The site on this 2Fe-2S ferredoxin-type domain-containing protein from Verrucomicrobiota poses a mixed chemical problem. Glutamates, which need water or polar partners, lie among small alanines, exposed backbone and nonpolar side chains. A binder has to cover the nonpolar surface without leaving the charged groups unsatisfied. The binder here is a nanobody (VHH), and both chains are numbered sequentially, with no antibody numbering scheme.

Target sequence: MCLGGHAEDWDSSCRQVGRGRFDNLRMAKITILPAQATAEVPDGENLIEAGEAAGVEMEAGCFNCSCGTCVAEVVSGMENITEPTPEELDVLDQWNKDPEKFRLTCCNKILHGEVVLRAGH

Starting nanobody: QVQLQESGGGLVQPGGSLRLSCAASGFTIDDYYMRWYRQAPGEEREFVAFIFPRVDVTNYADSVKGRFTISRDNGKNTLYLQMNSLKPEDTAVYFCVASRRYREPSWGQGTQVTVSS

Modelled complex:
Amino acid sequence: MCLGGHAEDWDSSCRQVGRGRFDNLRMAKITILPAQATAEVPDGENLIEAGEAAGVEMEAGCFNCSCGTCVAEVVSGMENITEPTPEELDVLDQWNKDPEKFRLTCCNKILHGEVVLRAGH
Amino acid sequence: QVQLQESGGGLVQPGGSLRLSCAASGFTIDDYYMRWYRQAPGEEREFVAFIFPRVDVTNYADSVKGRFTISRDNGKNTLYLQMNSLKPEDTAVYFCVASRRYREPSWGQGTQVTVSS
């Protein structure tokens, strides 16, 4: 409810007065190797944007799990990433990548906790 | 169509301050992933600062932490970079960069910052 003496921040105060966005904001942590770049990001953030928030220019082509240019090694935290779809598994197979070690970053999210990716040369 | 116009660059002495502005049109900056990059002559572009859509979650390159602050003013649809305690190594062209999720980023033309005695 944004009634009262602060009409100028109507949307912001609705967000602050017990609405779920601020009260439910939970943070995950991404680390990108070899750069050792780190950022805290909101839970559920796309892995590309998480890497960009850490300052890494992430490679991606299609953003729909079809081309494979966004593939990255998951050094740790695989359990904190969205589960692969059959479409992703097919693309990883086309690139000869083990889905227990590699994921397509453009179509997956960091759900919570910590994830360490190897991206770059 | 996404348009970004940087301003506020200039010549400043070491230890000085500048505030860069990035006026945006064609989109609402609060809905976009906004960031600053910089590029010195002969070097690859370098990440400076990042701010998430709709929340004040930010990240900075280690070289600028504690000296630079990214922010936005949604009423003016403008992104800012407050730069304090400037050093000669901060000399570069500074770019405002905007993207929506799953889309190629749009870059401004850049504004020159020169830190020299």

All structures and outcomes are computed, not measured, and come from evaluating the interface of predicted complexes. Each candidate carries swaps in the nanobody and is compared with the baseline, the best design up to that point.

## Candidate 1: positions 33 and 102

The pair p.Tyr33Gly/p.Tyr102Ala ranks far lower than the starting design. In that design, Tyr33 of CDR1 hydrogen-bonds to the target's Glu45 and lies against both Glu45 and Glu49, while Tyr102 of CDR3 rests on the target's Phe63. With both rings gone, the prediction finds no reliable binding arrangement. Glycine and alanine are probably too small to cover the same surface, but the two losses cannot be separated here.

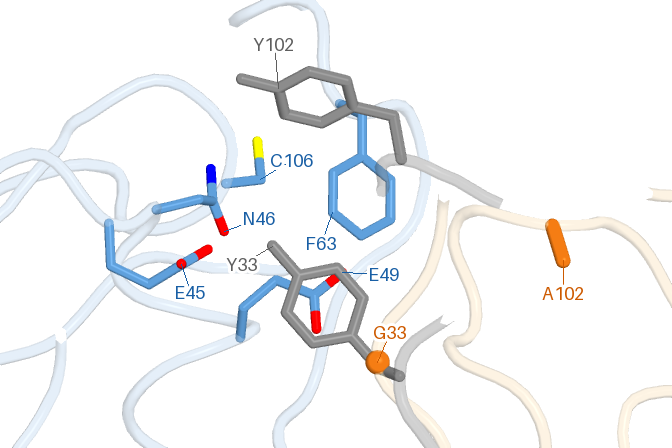
The p.Tyr33Gly/p.Tyr102Ala sites near target Glu45, Glu49 and Phe63, with old side chains in gray, new ones in orange and target residues in blue. The close-ups each come from a single predicted structure, whose polar contacts are dashed; the text follows the consensus of the predictions, so the two can differ.

## Candidate 2: position 104

With p.Glu104Pro in CDR3, the design ranks higher. Glu104 has no consistent partner, whereas proline settles against the target's Phe63. The nanobody's framework Tyr37 also gains a hydrogen bond to the backbone of target Gly55.

Proline offers a nonpolar ring suited to an aromatic neighbor and restricts the loop's motion. The swap also removes a negative charge near an acidic site, and any of these effects could contribute. Pro104 enters the baseline.

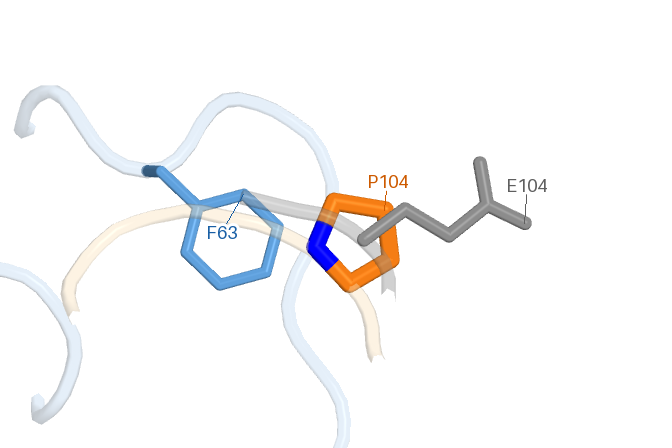
The p.Glu104Pro swap beside target Phe63.

## Candidate 3: positions 50 and 59

Two CDR2 swaps, p.Phe50Asn/p.Asn59Val, leave the design ranked far lower. In the baseline, Phe50 covers the target's helical Glu52 and Ala53, and Asn59 touches target Ala39 while hydrogen-bonding to the backbone of Ala53. The candidate cannot be placed on the target with confidence. Asparagine lacks the broad face of phenylalanine, and a valine side chain cannot form hydrogen bonds, so either swap could be responsible.

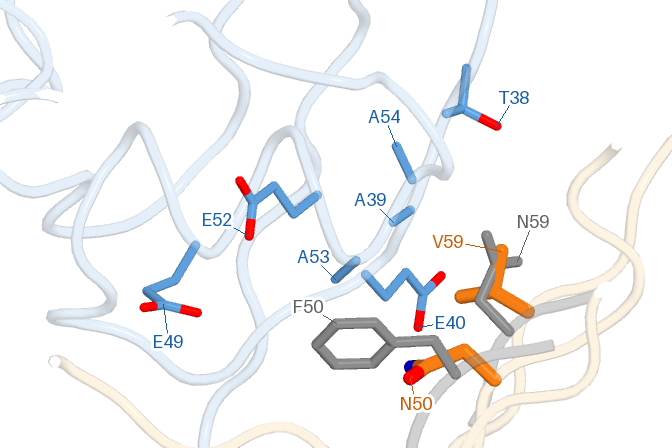
The p.Phe50Asn/p.Asn59Val sites with target Ala39, Glu52 and Ala53.

## Candidate 4: positions 54 and 57

The combination p.Arg54Gly/p.Val57Gly, also in CDR2, ranks far lower. Baseline Arg54 sits near a like charge, the target's Arg21, and Val57 makes a nonpolar contact with target Met27. No dependable complex emerges with the glycines. Removing the repulsion should in principle help, so the lost Met27 contact or a more flexible loop is the likelier cause.

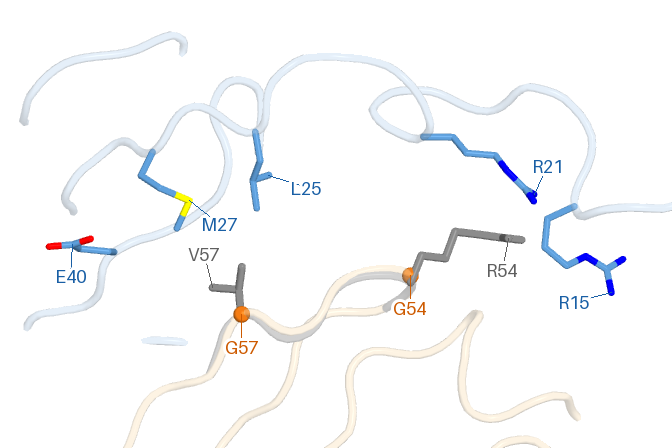
The p.Arg54Gly/p.Val57Gly variant laid onto the earlier design's pose, near target Arg21, Leu25 and Met27.

## Candidate 5: positions 30 and 57

A far lower rank follows p.Asp30Glu/p.Val57Pro. Position 30 in CDR1 has no regular target contact with either acid, and Pro57 still meets target Met27 as valine does, so the contacts do not explain the drop. Proline removes a backbone NH and constrains the chain, which may disturb CDR2, although a part for Glu30 is not excluded.

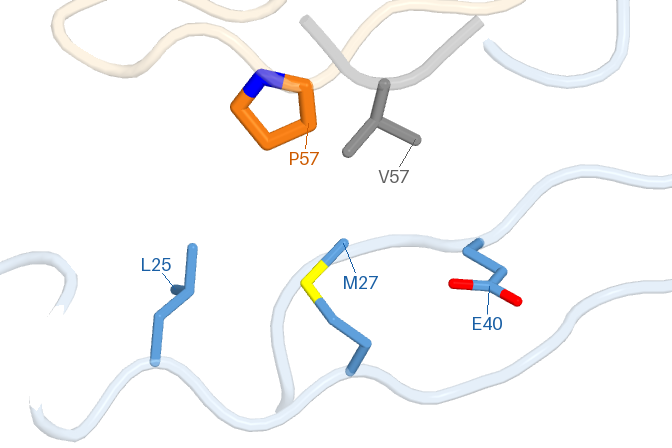
The p.Val57Pro swap with target Leu25, Met27 and Glu40.

## Candidate 6: positions 102 and 105

The CDR3 pair p.Tyr102Leu/p.Pro105Ala ranks higher. In the current baseline, Tyr102 only grazes the target's Asn46, Phe63, Cys106 and Lys109. Leucine fits against Asn46 and Phe63, and its backbone hydrogen-bonds to target Glu49. Position 105 stays clear of the target before and after, and the nanobody's Arg101 loses its contact with Asn46.

A smaller, branched side chain may let the loop sit close enough for its backbone to reach the carboxylate. Ala105 could also help by changing the loop's shape. Both swaps are carried forward.

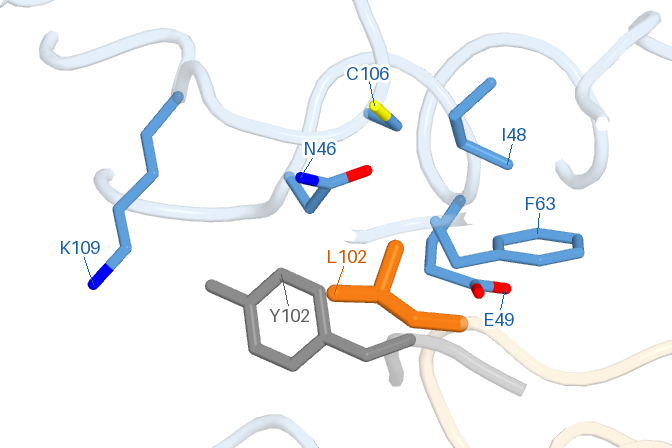
The p.Tyr102Leu swap among target Asn46, Glu49 and Phe63.

## Candidate 7: position 55

On its own, p.Val55Ile in CDR2 ranks level with the baseline. Valine has no persistent contact in this model, and the longer isoleucine reaches the target's Leu25. The pairing is chemically reasonable but brings no clear predicted benefit, so Val55 stays.

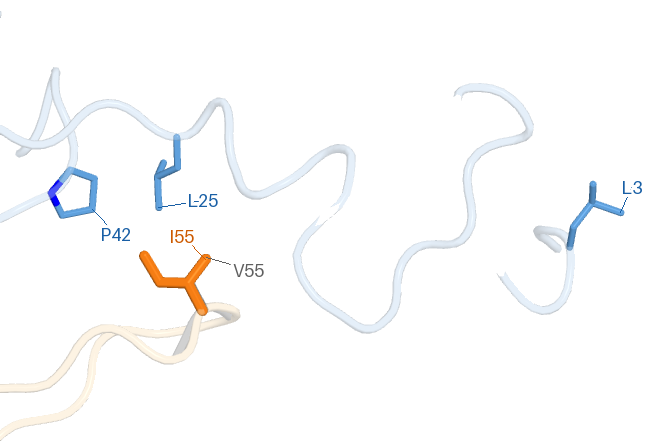
The p.Val55Ile swap near target Leu3, Leu25 and Pro42.

## Candidate 8: positions 54 and 100

Together, p.Arg54Thr/p.Arg100Tyr rank higher. Arg54 of CDR2 lies against the target's Arg15 in this baseline, bringing positive charges together, whereas the short, neutral threonine just brushes target Arg21. In CDR3, position 100 has only marginal contact with target Glu49 as either arginine or tyrosine.

Relief of charge repulsion is a plausible explanation, but neither swap is tested alone. Both join the baseline.

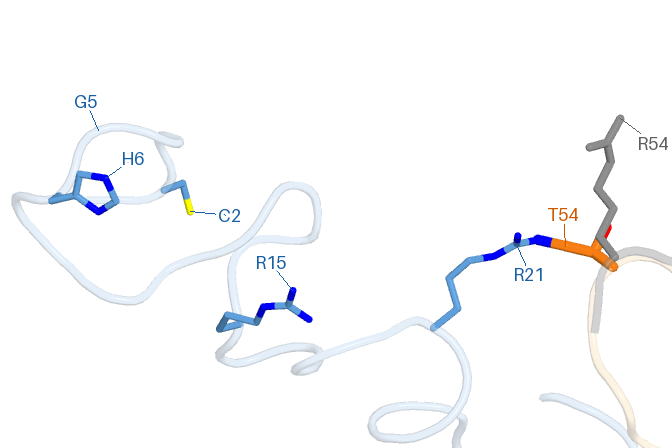
The p.Arg54Thr swap with target Arg15 and Arg21.

## Candidate 9: positions 57 and 102

The design ranks far lower with p.Val57Gly/p.Leu102Tyr. Gly57 gives up the contact with target Met27. Tyr102 only skims the target's Asn46 and Phe63, where leucine sits closely, and the backbone hydrogen bond to Glu49 disappears. Elsewhere, the nanobody's Asn59 loses touch with target Ala39, and a new hydrogen bond from Ser99 to target Glu49 fails to compensate. Both CDR2 and CDR3 appear to loosen their hold in the model.

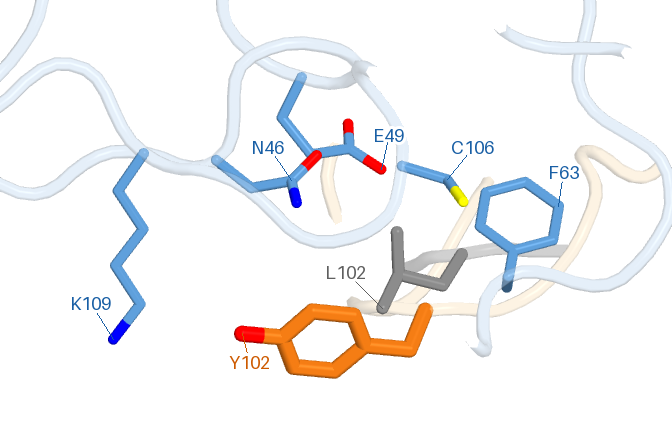
The p.Leu102Tyr swap with target Asn46, Glu49, Phe63, Cys106 and Lys109.

## Candidate 10: positions 55 and 102

Pairing p.Val55Ile/p.Leu102Tyr lowers the rank. Val55 now nestles against the target's Phe22 and Leu25, while isoleucine makes only glancing contact with Leu25 and Pro42. Tyr102 keeps the contacts with target Asn46 and Phe63 but lacks the backbone bond to Glu49.

Since Ile55 is neutral in an earlier baseline, tyrosine is the stronger suspect, although the poorer fit at position 55 may add to the cost.

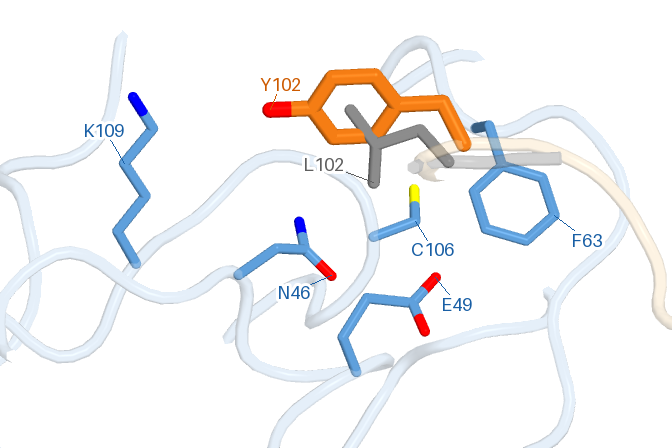
The p.Leu102Tyr swap in this candidate, beside target Asn46, Glu49 and Phe63.

## Candidate 11: positions 100 and 102

The CDR3 swaps p.Tyr100Glu/p.Leu102Tyr rank lower. Position 100 remains at the fringe of target Glu49, now with an acid that could repel it. Tyr102 again touches the target's Asn46 and Phe63 without the backbone bond to Glu49.

Of the candidates that restore Tyr102, only the one with Gly57 falls far. That points to Val57 as important, though no candidate changes it alone.

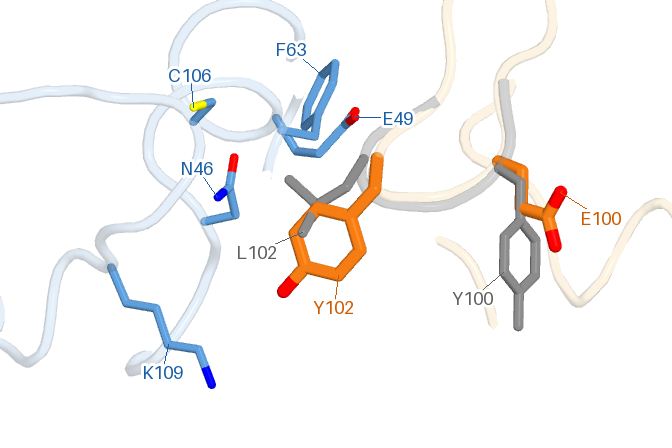
The p.Tyr100Glu/p.Leu102Tyr sites near target Asn46, Glu49 and Phe63.

## Candidate 12: positions 54 and 101

With p.Thr54Leu/p.Arg101Met, the candidate ranks below the baseline. Leu54 makes faint contact with the target's Gln16 and Arg21, little more than threonine does with Arg21. Met101 lies more closely against target Glu49 than arginine does.

The added contact does not explain the decline. Methionine may be a poor trade for a positive charge near a carboxylate, and leucine may be ill suited to its polar surroundings.

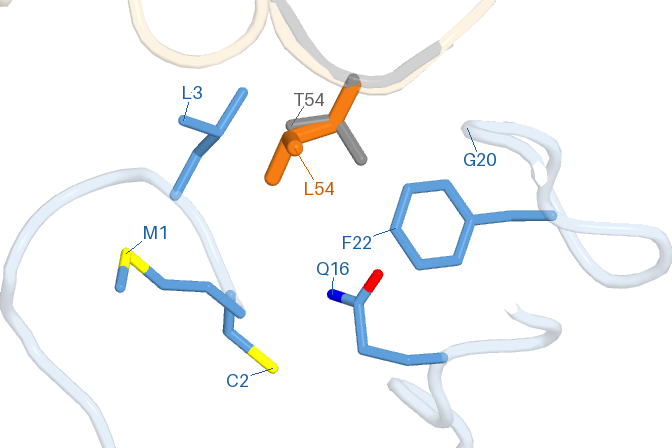
The p.Thr54Leu swap, with the old binder laid onto the new pose, near target Leu3, Gln16 and Phe22.

## Candidate 13: position 102

The single swap p.Leu102Phe ranks lower. Phenylalanine keeps the contact with target Phe63 but loses both the contact with Asn46 and the backbone hydrogen bond to Glu49. The nanobody's Pro104 also comes away from Phe63.

This isolates a preference for leucine over phenylalanine. Because tyrosine loses the same hydrogen bond, a rigid aromatic ring seems to keep CDR3 from seating as it does with leucine.

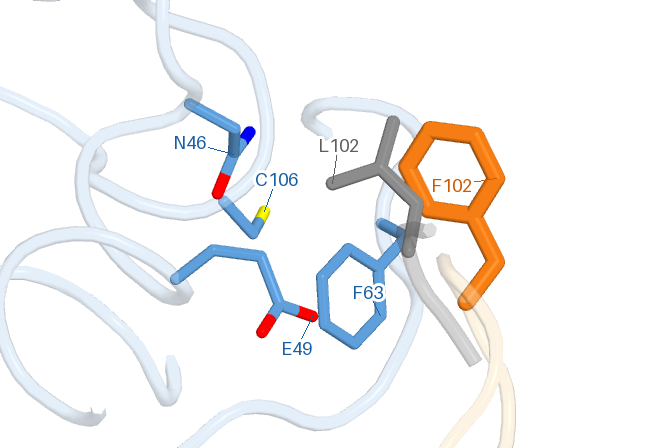
The p.Leu102Phe swap with target Asn46, Glu49 and Phe63.

## Candidate 14: position 59

Although chemically conservative, p.Asn59Gln ranks far lower. In the baseline, Asn59 hydrogen-bonds to the backbones of target Thr38 and Ala53, linking a strand to a helix. Glutamine retains the contact with Ala39 but bonds to the backbone of Glu40 instead. The amide is the same, so the extra methylene probably carries it beyond the spot where it can bridge the two elements.

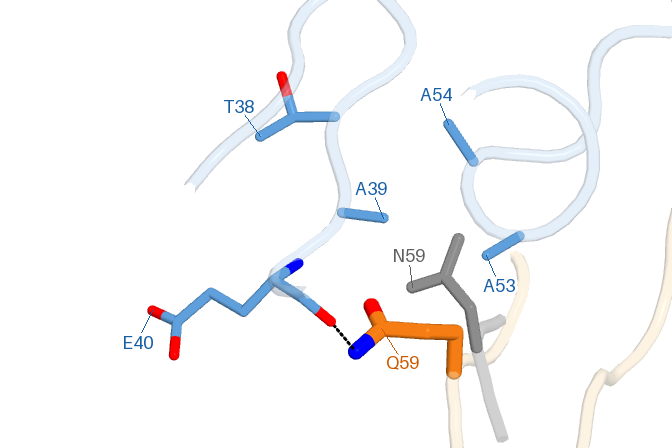
The p.Asn59Gln swap among target Thr38, Ala39, Glu40 and Ala53.

## Candidate 15: position 33

By itself, p.Tyr33Leu ranks far lower. Tyrosine lies across the target's Glu45 and Glu49 and hydrogen-bonds to Glu45, but with leucine the prediction settles on no trustworthy pose. Nonpolar bulk alone appears insufficient. A flat ring with a hydroxyl can both cover the glutamate side chains and satisfy a carboxylate, which also fits the outcome with glycine here.

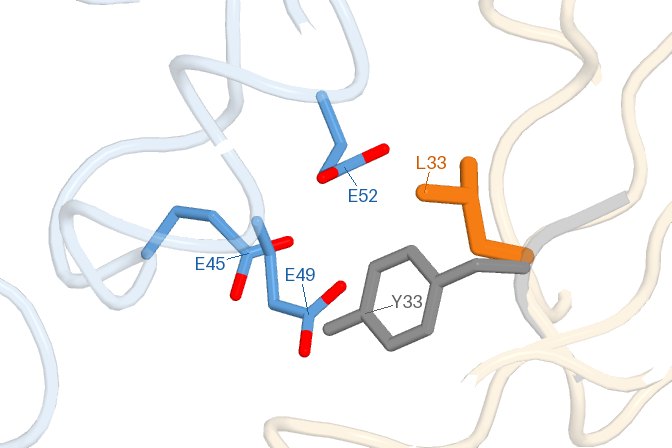
The p.Tyr33Leu variant laid onto the earlier design's pose, with target Glu45, Glu49 and Glu52.

## Candidate 16: positions 35 and 102

The pair p.Arg35Lys/p.Leu102Phe ranks far lower. Lys35 in CDR1 preserves the salt bridge that arginine makes with target Glu52. Phe102 loses its links to the target's Asn46 and Glu49 and only grazes Phe63, from which Pro104 again withdraws.

The drop exceeds that of Phe102 alone, suggesting that lysine adds a cost. The retained salt bridge does not show why, though arginine's flat guanidinium group offers more hydrogen-bonding options than lysine's amine.

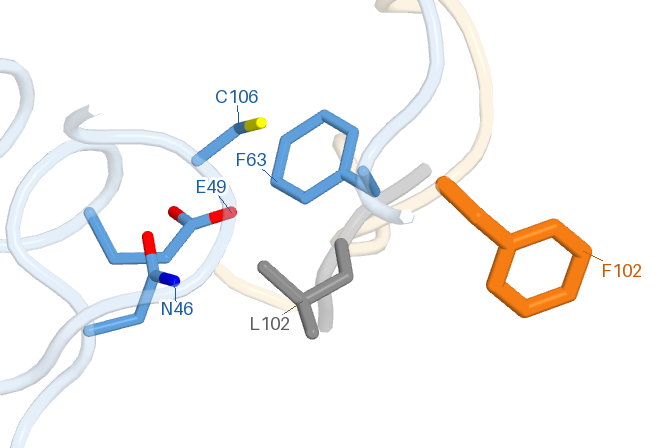
The p.Leu102Phe swap in this candidate, near target Asn46, Glu49 and Phe63.

## Candidate 17: position 103

The rank is essentially unchanged by p.Arg103Thr in CDR3. Both side chains have only slight contact with target Phe63, which suggests that the interface depends little on this position's length or charge. Arg103 is retained.

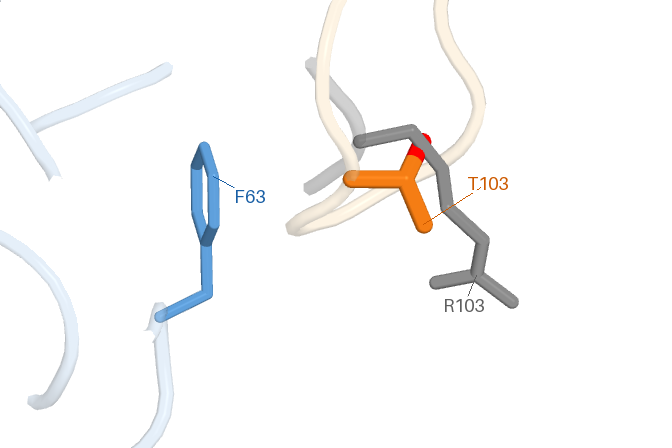
The p.Arg103Thr swap near target Phe63.

## What the predictions favor

The best design overall is candidate 8, which carries p.Arg54Thr/p.Arg100Tyr/p.Tyr102Leu/p.Glu104Pro/p.Pro105Ala. It ranks far higher than the starting nanobody, and its interface is predicted with confidence.

Final sequence: QVQLQESGGGLVQPGGSLRLSCAASGFTIDDYYMRWYRQAPGEEREFVAFIFPTVDVTNYADSVKGRFTISRDNGKNTLYLQMNSLKPEDTAVYFCVASYRLRPASWGQGTQVTVSS

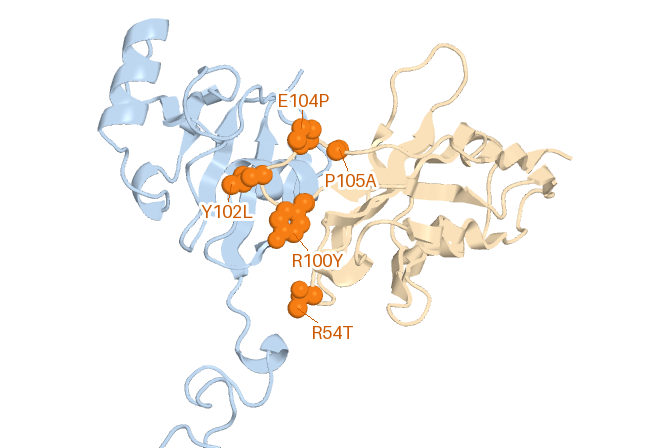
The whole final complex, with the target in pale blue, the nanobody in pale orange and the side chains that differ from the start as orange spheres.

The predictions favor precise polar partners for this target. Single swaps support the nanobody's Tyr33 against target Glu45 and Glu49, and the short amide of Asn59 between the backbones of target Thr38 and Ala53. Less directly, the results favor Arg35 opposite target Glu52.

Nonpolar contacts surround these anchors. In CDR3, Leu102 and Pro104 share the target's Phe63, and the Leu102 backbone reaches Glu49. In CDR2, Val57 meets target Met27, Val55 meets Phe22 and Leu25, and Phe50 covers Glu52 and Ala53, though Val57 and Phe50 are tested only in pairs. Phe52 and the framework residues Tyr37, Arg45 and Phe47 also contact the target, but are never varied.

The predictions disfavor aromatic rings at nanobody position 102, leucine at 33, a longer amide at 59 and, less certainly, glycine or proline at 57. A small, neutral polar residue appears preferable to arginine at 54, near the target's arginines, while position 103 tolerates a change of size and charge.